Nanobody variants against a bacterial NIPSNAP domain-containing protein

Target sequence: MKRVLEIRSYRLKAGSRAAFHALVTEQSMPLHRKWGMDVVSHGPSLHDPDAYFLMRAYDDLAHLSASQAAFYATDAWREGPRDAIVALIEADANTVICLPATAIEGLRTP

Starting nanobody: EVQLVESGGGLVQPGGSLTLSCAASGFTFSKYFMAWYRQAPGKKRELVAGITSEGYAAYMDSVKGRFTISRDNAKNSVYLQMNSLRAEDTAVYYCARLRKTPDFDGYEVLSWGQGTLVTVSS

This is the structural model for those sequences.
């Protein structure tokens, strides 16, 4: 059984990672859970104090497309943490790959 | 001028069904993500279901399996079939047109309909 893994990499404004991580953990993740998004892992990148990652899983590309659009269209996101989170991002990149479900389970952080 | 006109709301008993319709005009309908939102008295507005230009649908957890969003690009219309209705589904339902913003984590609502009331009561 194969699934789709989205790997999103952020470059943050200098010195802002602690604030970004707090916003993600305290505001964004509860919204993801409420909407049923499958967040595999997220956190600071070890190699760069201004780098951060987010990994999410989906059934396929169609599910990714519809789920992301709907989640980011919610009022809870748009009127909640969106502006504060986006203000700390200088750049981001997204990579989407196909993996066995068992491989994705190995990537989850406890 | 962009218009979104909802219809199909009404009073229904628990377990019943309704179909909401949203007729769109004034834009190239087939290019936009369309969504249904709802707002119950005293509650924040919430996205119920959305549908991509390609027809891929997403739903909030509490309506998954009971509601179906669909679109007919030839008729410039989006629909919400609501089955197995519950008292908690009572709300004003709004049709919305959305556009993806340049950043990866962004959508904005470009247009709202005026809403149609759905009341589920025994």
């Amino acid at each position: 059984m194969k699934r789709v893994l989205e790997i999103r990499s952020y470059r943050l404004k200098a010195g802002s990672r602690a604030a970004f991580h707090a916003l993600v953990t305290e505001q964004s993740m509860p919204l993801h859970r409420k909407w049923g998004m499958d967040v595999v892992s997220h956190g600071p990148s070890l190699h760069d104090p201004d780098a951060y990652f987010l990994m999410r899983a989906y059934d396929d590309l169609a599910h990714l497309s519809a789920s992301q659009a709907a989640f980011y269209a919610t009022d809870a996101w748009r009127e909640g943490p969106r502006d504060a989170i986006v203000a700390l991002i200088e750049a981001d990149a997204n990579t989407v790959i196909c993996l066995p479900a068992t491989a994705i389970e190995g990537l989850r952080t406890p | 001028e962009v218009q979104l006109v909802e219809s199909g709301g009404g009073l229904v008993q628990p377990g019943g069904s309704l179909t909401l319709s949203c007729a769109a005009s004034g834009f190239t309908f087939s290019k936009y993500f369309m969504a249904w939102y709802r707002q119950a008295p005293g509650k924040k507005r919430e996205l119920v279901a959305g549908i991509t230009s390609e027809g891929y649908a997403a739903y909030m957890d509490s309506v998954k399996g009971r509601f179906t969003i669909s679109r007919d690009n030839a008729k410039n219309s989006v629909y919400l079939q609501m089955n197995s209705l519950r008292a908690e589904d009572t709300a004003v339902y709004y049709c919305a047109r959305l556009r993806k913003t340049p950043d990866f984590d962004g959508y904005e609502v470009l247009s709202w309909g005026q809403g149609t009331l759905v009341t589920v009561s025994s």

The site on this NIPSNAP protein is mostly helical. It centers on an alanine-rich stretch from Ala62 to Ala73, bordered by Trp35 and the charged Arg8, Asp75, Arg78 and Arg82. The nanobody meets it with all three CDR loops and part of its framework. Residues are numbered sequentially along each chain, not by an antibody scheme. All structures and binding effects here are computed, not measured, and may be mistaken.

Q: Round 1 makes the swap G106P in CDR3. What happens?

A: It is predicted to be severely damaging. Binder Gly106 only grazes target Tyr72 and Arg82, and the proline variant cannot be placed reliably on the target. The loop may need a backbone shape that glycine allows and proline forbids, so glycine stays.

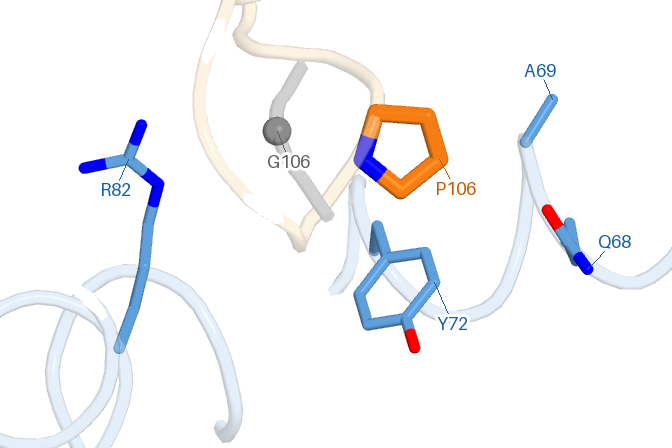
G106P laid onto the earlier design's pose near target Tyr72 and Arg82, with the old side chain gray, the new one orange and target residues blue. Throughout, dashed lines are the polar contacts of just the one model drawn; a bond that most other predictions lack is treated as absent in the text.

Q: How does F104Y in CDR3 fare?

A: It is predicted to be tolerated, with little change. Binder Phe104 rests against target Asp92. Tyrosine keeps that contact, reaches target Val86 and Ile89, and hydrogen-bonds to the backbone of Glu90. The added contacts bring no evident benefit, and the swap is not kept.

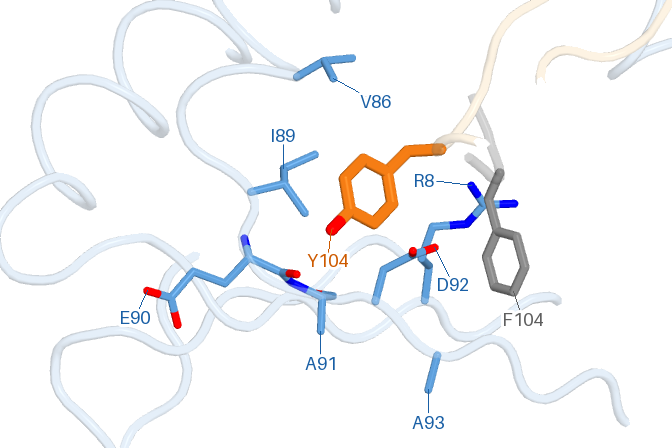
F104Y with target Val86, Ile89, Glu90 and Asp92.

Q: What does L98F do at the base of CDR3?

A: It is predicted to impair binding. Binder Leu98 touches target Ala73, and phenylalanine also reaches Ala69. However, binder Phe33 loses target Ala70, while binder Asp105 trades its salt bridge to target Arg8 and hydrogen bond to Tyr72 for links to Arg82 and Trp77. The ring may be too bulky to fit without shifting its neighbors.

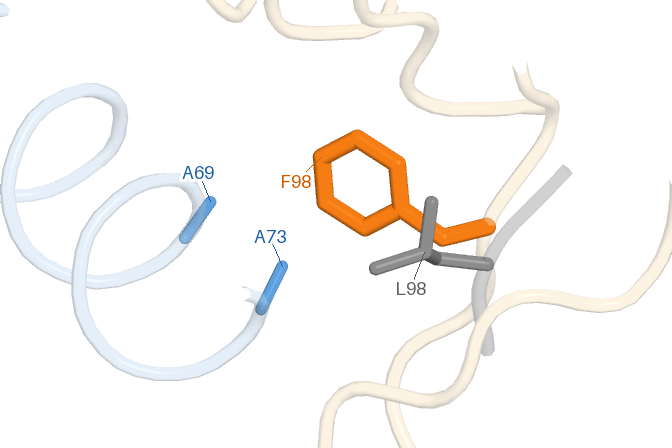
L98F with target Ala69 and Ala73.

Q: What follows from F33R in CDR1?

A: The predicted effect is strongly negative. Binder Phe33 lies across target Ala69 and Ala70, whereas the arginine variant has no dependable modelled placement. Alanine methyl groups suit a nonpolar ring and probably offer nothing to offset a buried charge.

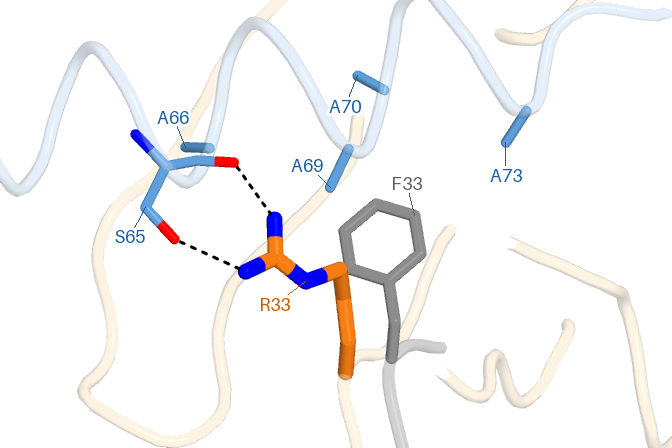
F33R with target Ala66, Ala69 and Ala70.

Q: How does L98M compare with the best design so far, still the starting one?

A: It is predicted to diminish binding. Methionine touches target Ala73 just as leucine does, so the contacts do not explain the drop. Its more flexible chain may cost more to hold in place.

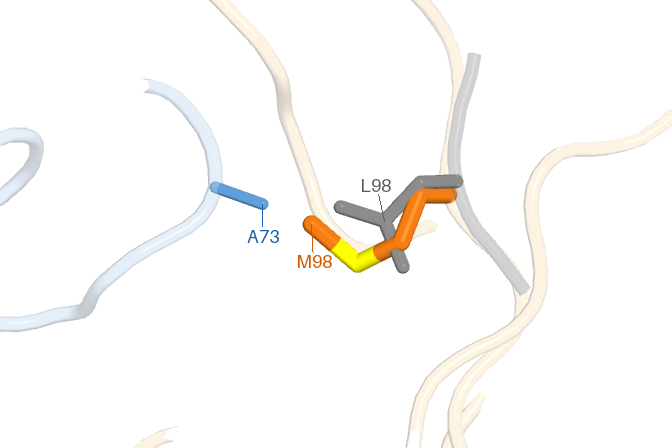
L98M with target Ala73.

Q: What is the effect of F104P?

A: It is predicted to improve binding and is carried forward. Proline retains the contact with target Asp92, and neighboring binder Asp103 now settles against target Val86. Proline restricts the backbone, which may steady CDR3 in a useful shape.

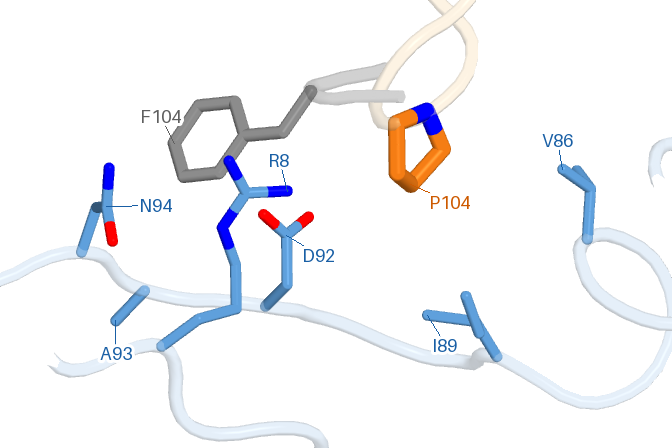
F104P with target Arg8, Val86 and Asp92.

Q: With Pro104 in the binder, what does Y56S do in CDR2?

A: It is predicted to be advantageous and joins the best design so far. Serine, like tyrosine, touches target Ala62. Binder Ala58 now meets target Trp35, and binder Asp61 gains a backbone-to-backbone hydrogen bond with that tryptophan and a contact with target Gly36. In exchange, binder Leu47 loses its packing against target Trp35, as does binder Pro104 against target Asp92. The smaller side chain may let CDR2 and the adjoining framework sit closer to the target.

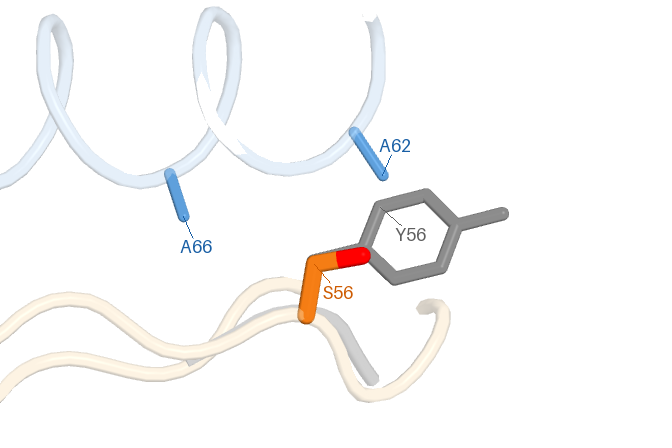
Y56S with target Ala62 and Ala66.

Q: What about T52F, also in CDR2?

A: The predicted effect is negative. Binder Thr52 touches target Ala66, and phenylalanine spreads over Ser65, Ala66 and Ala69. Despite the wider coverage, this helix face may have no hollow deep enough for the ring.

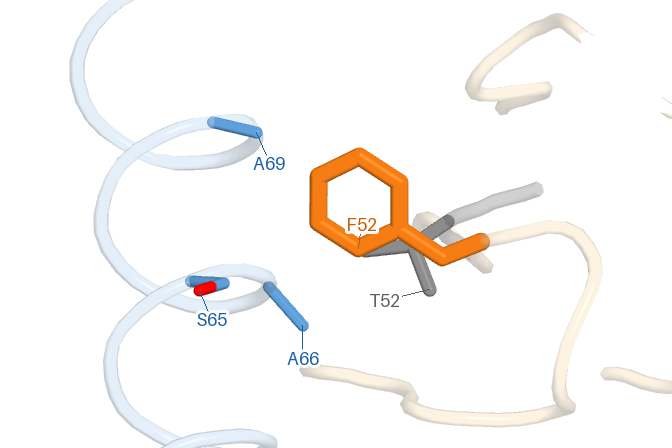
T52F with target Ser65, Ala66 and Ala69.

Q: How does the design respond to P104A?

A: The swap is predicted to impair binding. Proline by now only skims target Val86 and Asp92, and alanine is similarly peripheral to Arg8 and Asp92. Gains elsewhere include a salt bridge from binder Asp103 to target Arg82, but binder Asp61 loses its backbone bond to target Trp35 and binder Ala58 leaves target Ser67. Proline's value therefore seems to lie in shaping the loop more than in direct contact.

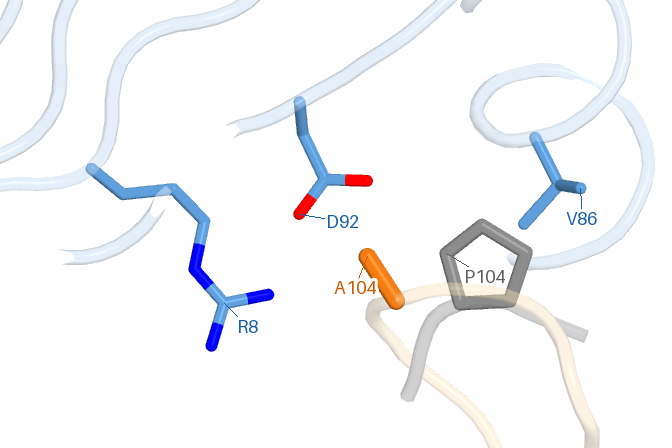
P104A with target Arg8, Val86 and Asp92.

Q: Round 10 makes the swap Y59W in CDR2. What results?

A: It is predicted to be damaging. Either ring only brushes target Trp35. Binder Leu47 regains that tryptophan, but binder Asp61 loses its backbone bond to it, and binder Ala58 parts from target Trp35 and Ser67. The larger ring may disturb the seating of this strand.

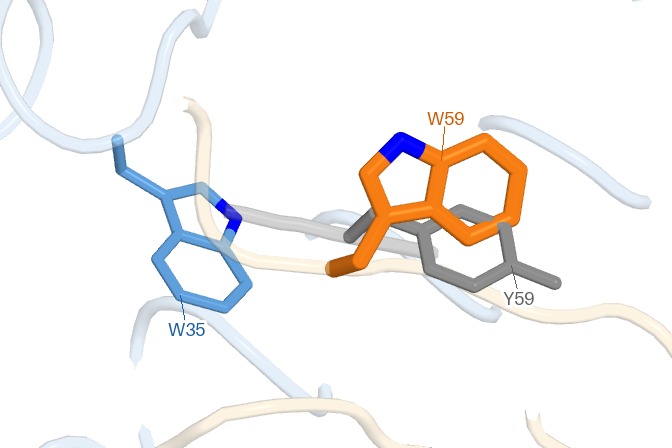
Y59W with target Trp35.

Q: What does A57M do in the same loop?

A: It is predicted to diminish binding. Binder Ala57 lies at the fringe of target His63 and Ala66, and methionine only grazes Ala66. Binder Ala58 loses target Ser67, suggesting that the extra length unsettles the loop without finding a surface of its own.

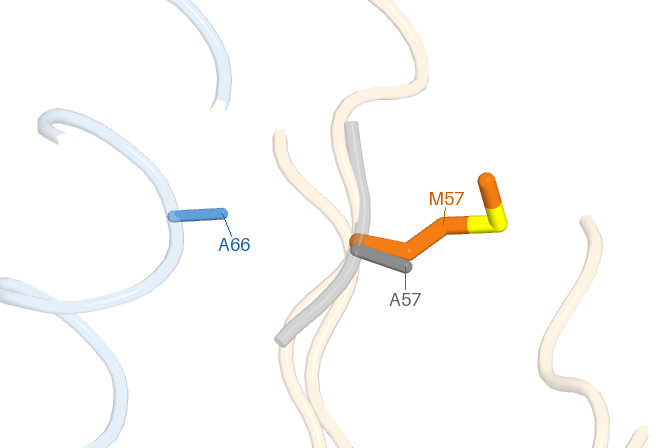
A57M with target Ala66.

Q: How does Y59I fare?

A: Its predicted effect is negative. Isoleucine, like tyrosine, has only glancing contact with target Trp35. Binder Leu47 picks up that tryptophan while binder Ala58 loses target Ser67. A branched side chain may support the strand less well than tyrosine's flat ring.

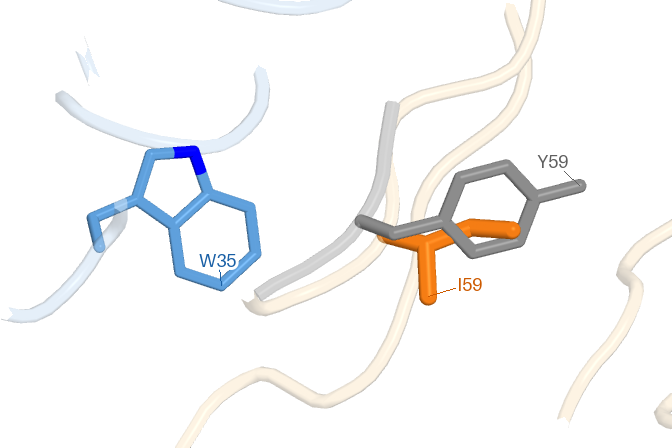
Y59I with target Trp35.

Q: What happens with S56M?

A: It is predicted to impair binding greatly. Methionine keeps serine's contact with target Ala62, but binder Asp61 lets go of target Trp35 and Gly36, and binder Ala58 of target Ser67. Gains elsewhere, including a hydrogen bond from binder Asp105 to target Tyr10, do not compensate. The added bulk appears to undo much of the fit that came with serine.

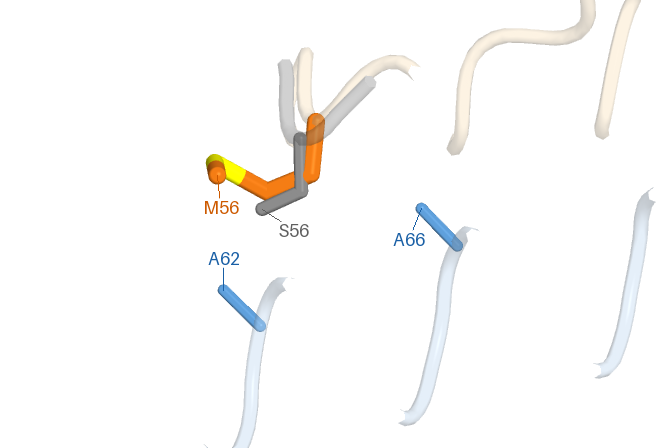
S56M with target Ala62 and Ala66.

Q: What comes of L98I in CDR3?

A: It is predicted to boost binding and is kept. Isoleucine touches target Ala73 as leucine does, and binder Glu108 gains salt bridges to target Arg78 and Arg82. Isoleucine matches leucine in size but branches nearer the backbone, which may position CDR3 in a way that leucine, methionine and phenylalanine do not.

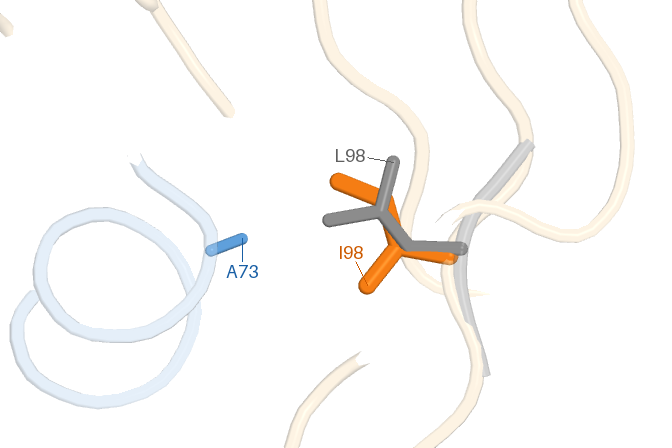
L98I with target Ala73.

Q: What does S56M do now that the binder carries Ile98?

A: It is predicted to be damaging, though less sharply than before. Both side chains touch target Ala62 and nothing else shifts, so the contacts leave this result unexplained. The direction still fits a preference for a small residue here.

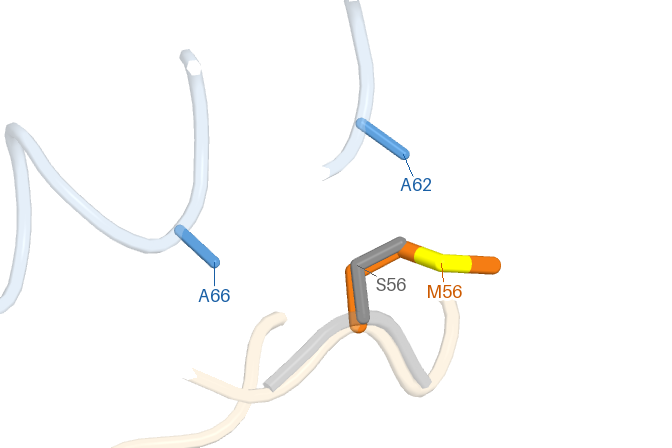
S56M beside target Ala62 and Ala66.

Q: What is the effect of Y59F?

A: The predicted effect is about neutral, and tyrosine stays. Both rings make only faint contact with target Trp35. Taken with the tryptophan and isoleucine rounds, this suggests that ring shape matters more than the hydroxyl.

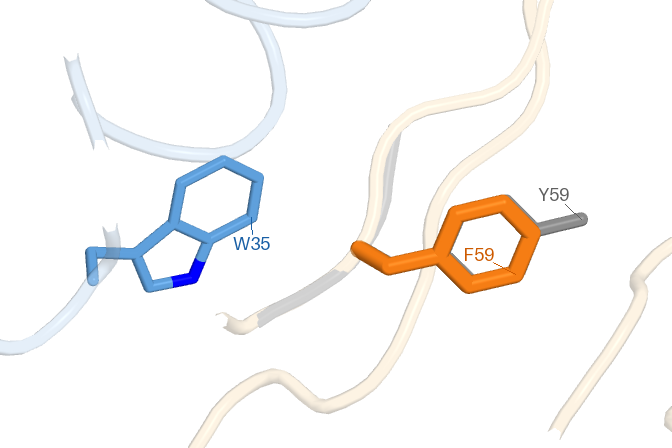
Y59F with target Trp35.

Q: How does S56R turn out?

A: It is predicted to diminish binding sharply. Where serine touches only target Ala62, arginine also reaches His63 and Ala66 and forms salt bridges with target Asp59 and Asp60. Among other shifts, binder Ala58 loses target Ser67 and binder Arg45 no longer packs against target Asp75. Accommodating the long side chain probably costs more than its charge pairs return.

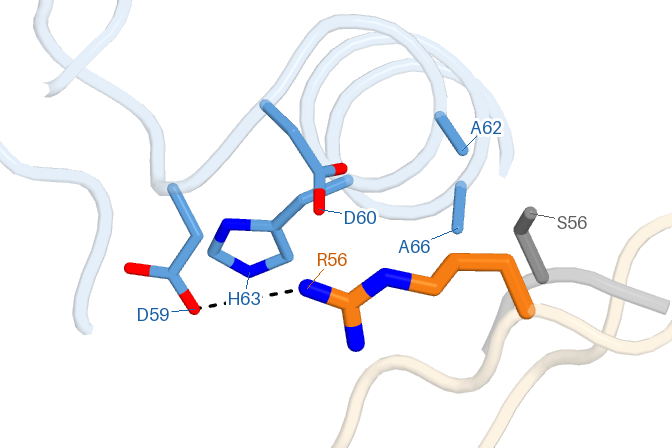
S56R with target Asp59, Asp60, Ala62, His63 and Ala66.

The best design overall carries Y56S/L98I/F104P. It is predicted to bind far better than the starting nanobody, and its interface is modelled with confidence.

Final nanobody: EVQLVESGGGLVQPGGSLTLSCAASGFTFSKYFMAWYRQAPGKKRELVAGITSEGSAAYMDSVKGRFTISRDNAKNSVYLQMNSLRAEDTAVYYCARIRKTPDPDGYEVLSWGQGTLVTVSS

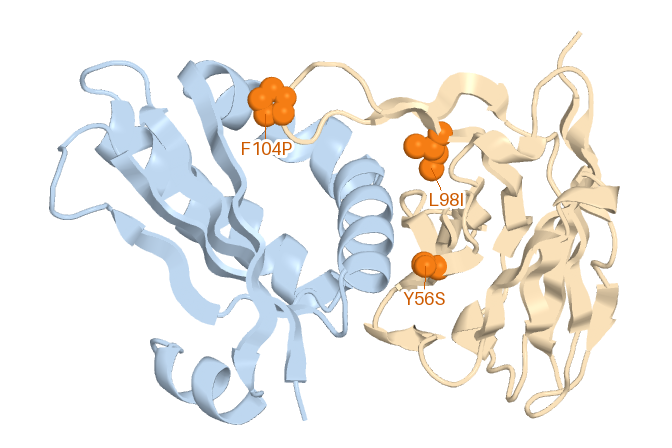
The whole final complex, with the target pale blue, the binder pale orange and the side chains of Y56S/L98I/F104P as orange spheres.

The predictions favor a binder that covers the target's alanine-rich face with closely fitted, mostly nonpolar side chains. Binder Phe33, Leu47, Ile98 and Tyr107 together cover target Ala69, Ala70 and Ala73, while the small binder residues Thr52, Ser56 and Ala58 lie along target Ala62 to Ser67. The framework contributes too: binder Met60 and the backbone of Asp61 hold target Trp35, and binder Tyr37 hydrogen-bonds to the backbone of target Ala73. Around the rim, complementary charges pair binder Asp105 with target Arg8, binder Glu108 with target Arg78 and Arg82, and binder Arg45 with target Asp75.

Among binder positions with little direct contact, the predictions favor proline at 104, glycine at 106 and tyrosine or phenylalanine at 59. They disfavor arginine at 33, proline at 106, phenylalanine or methionine at 98, and bulky side chains at 52, 56 or 57, even when the bulk adds contacts.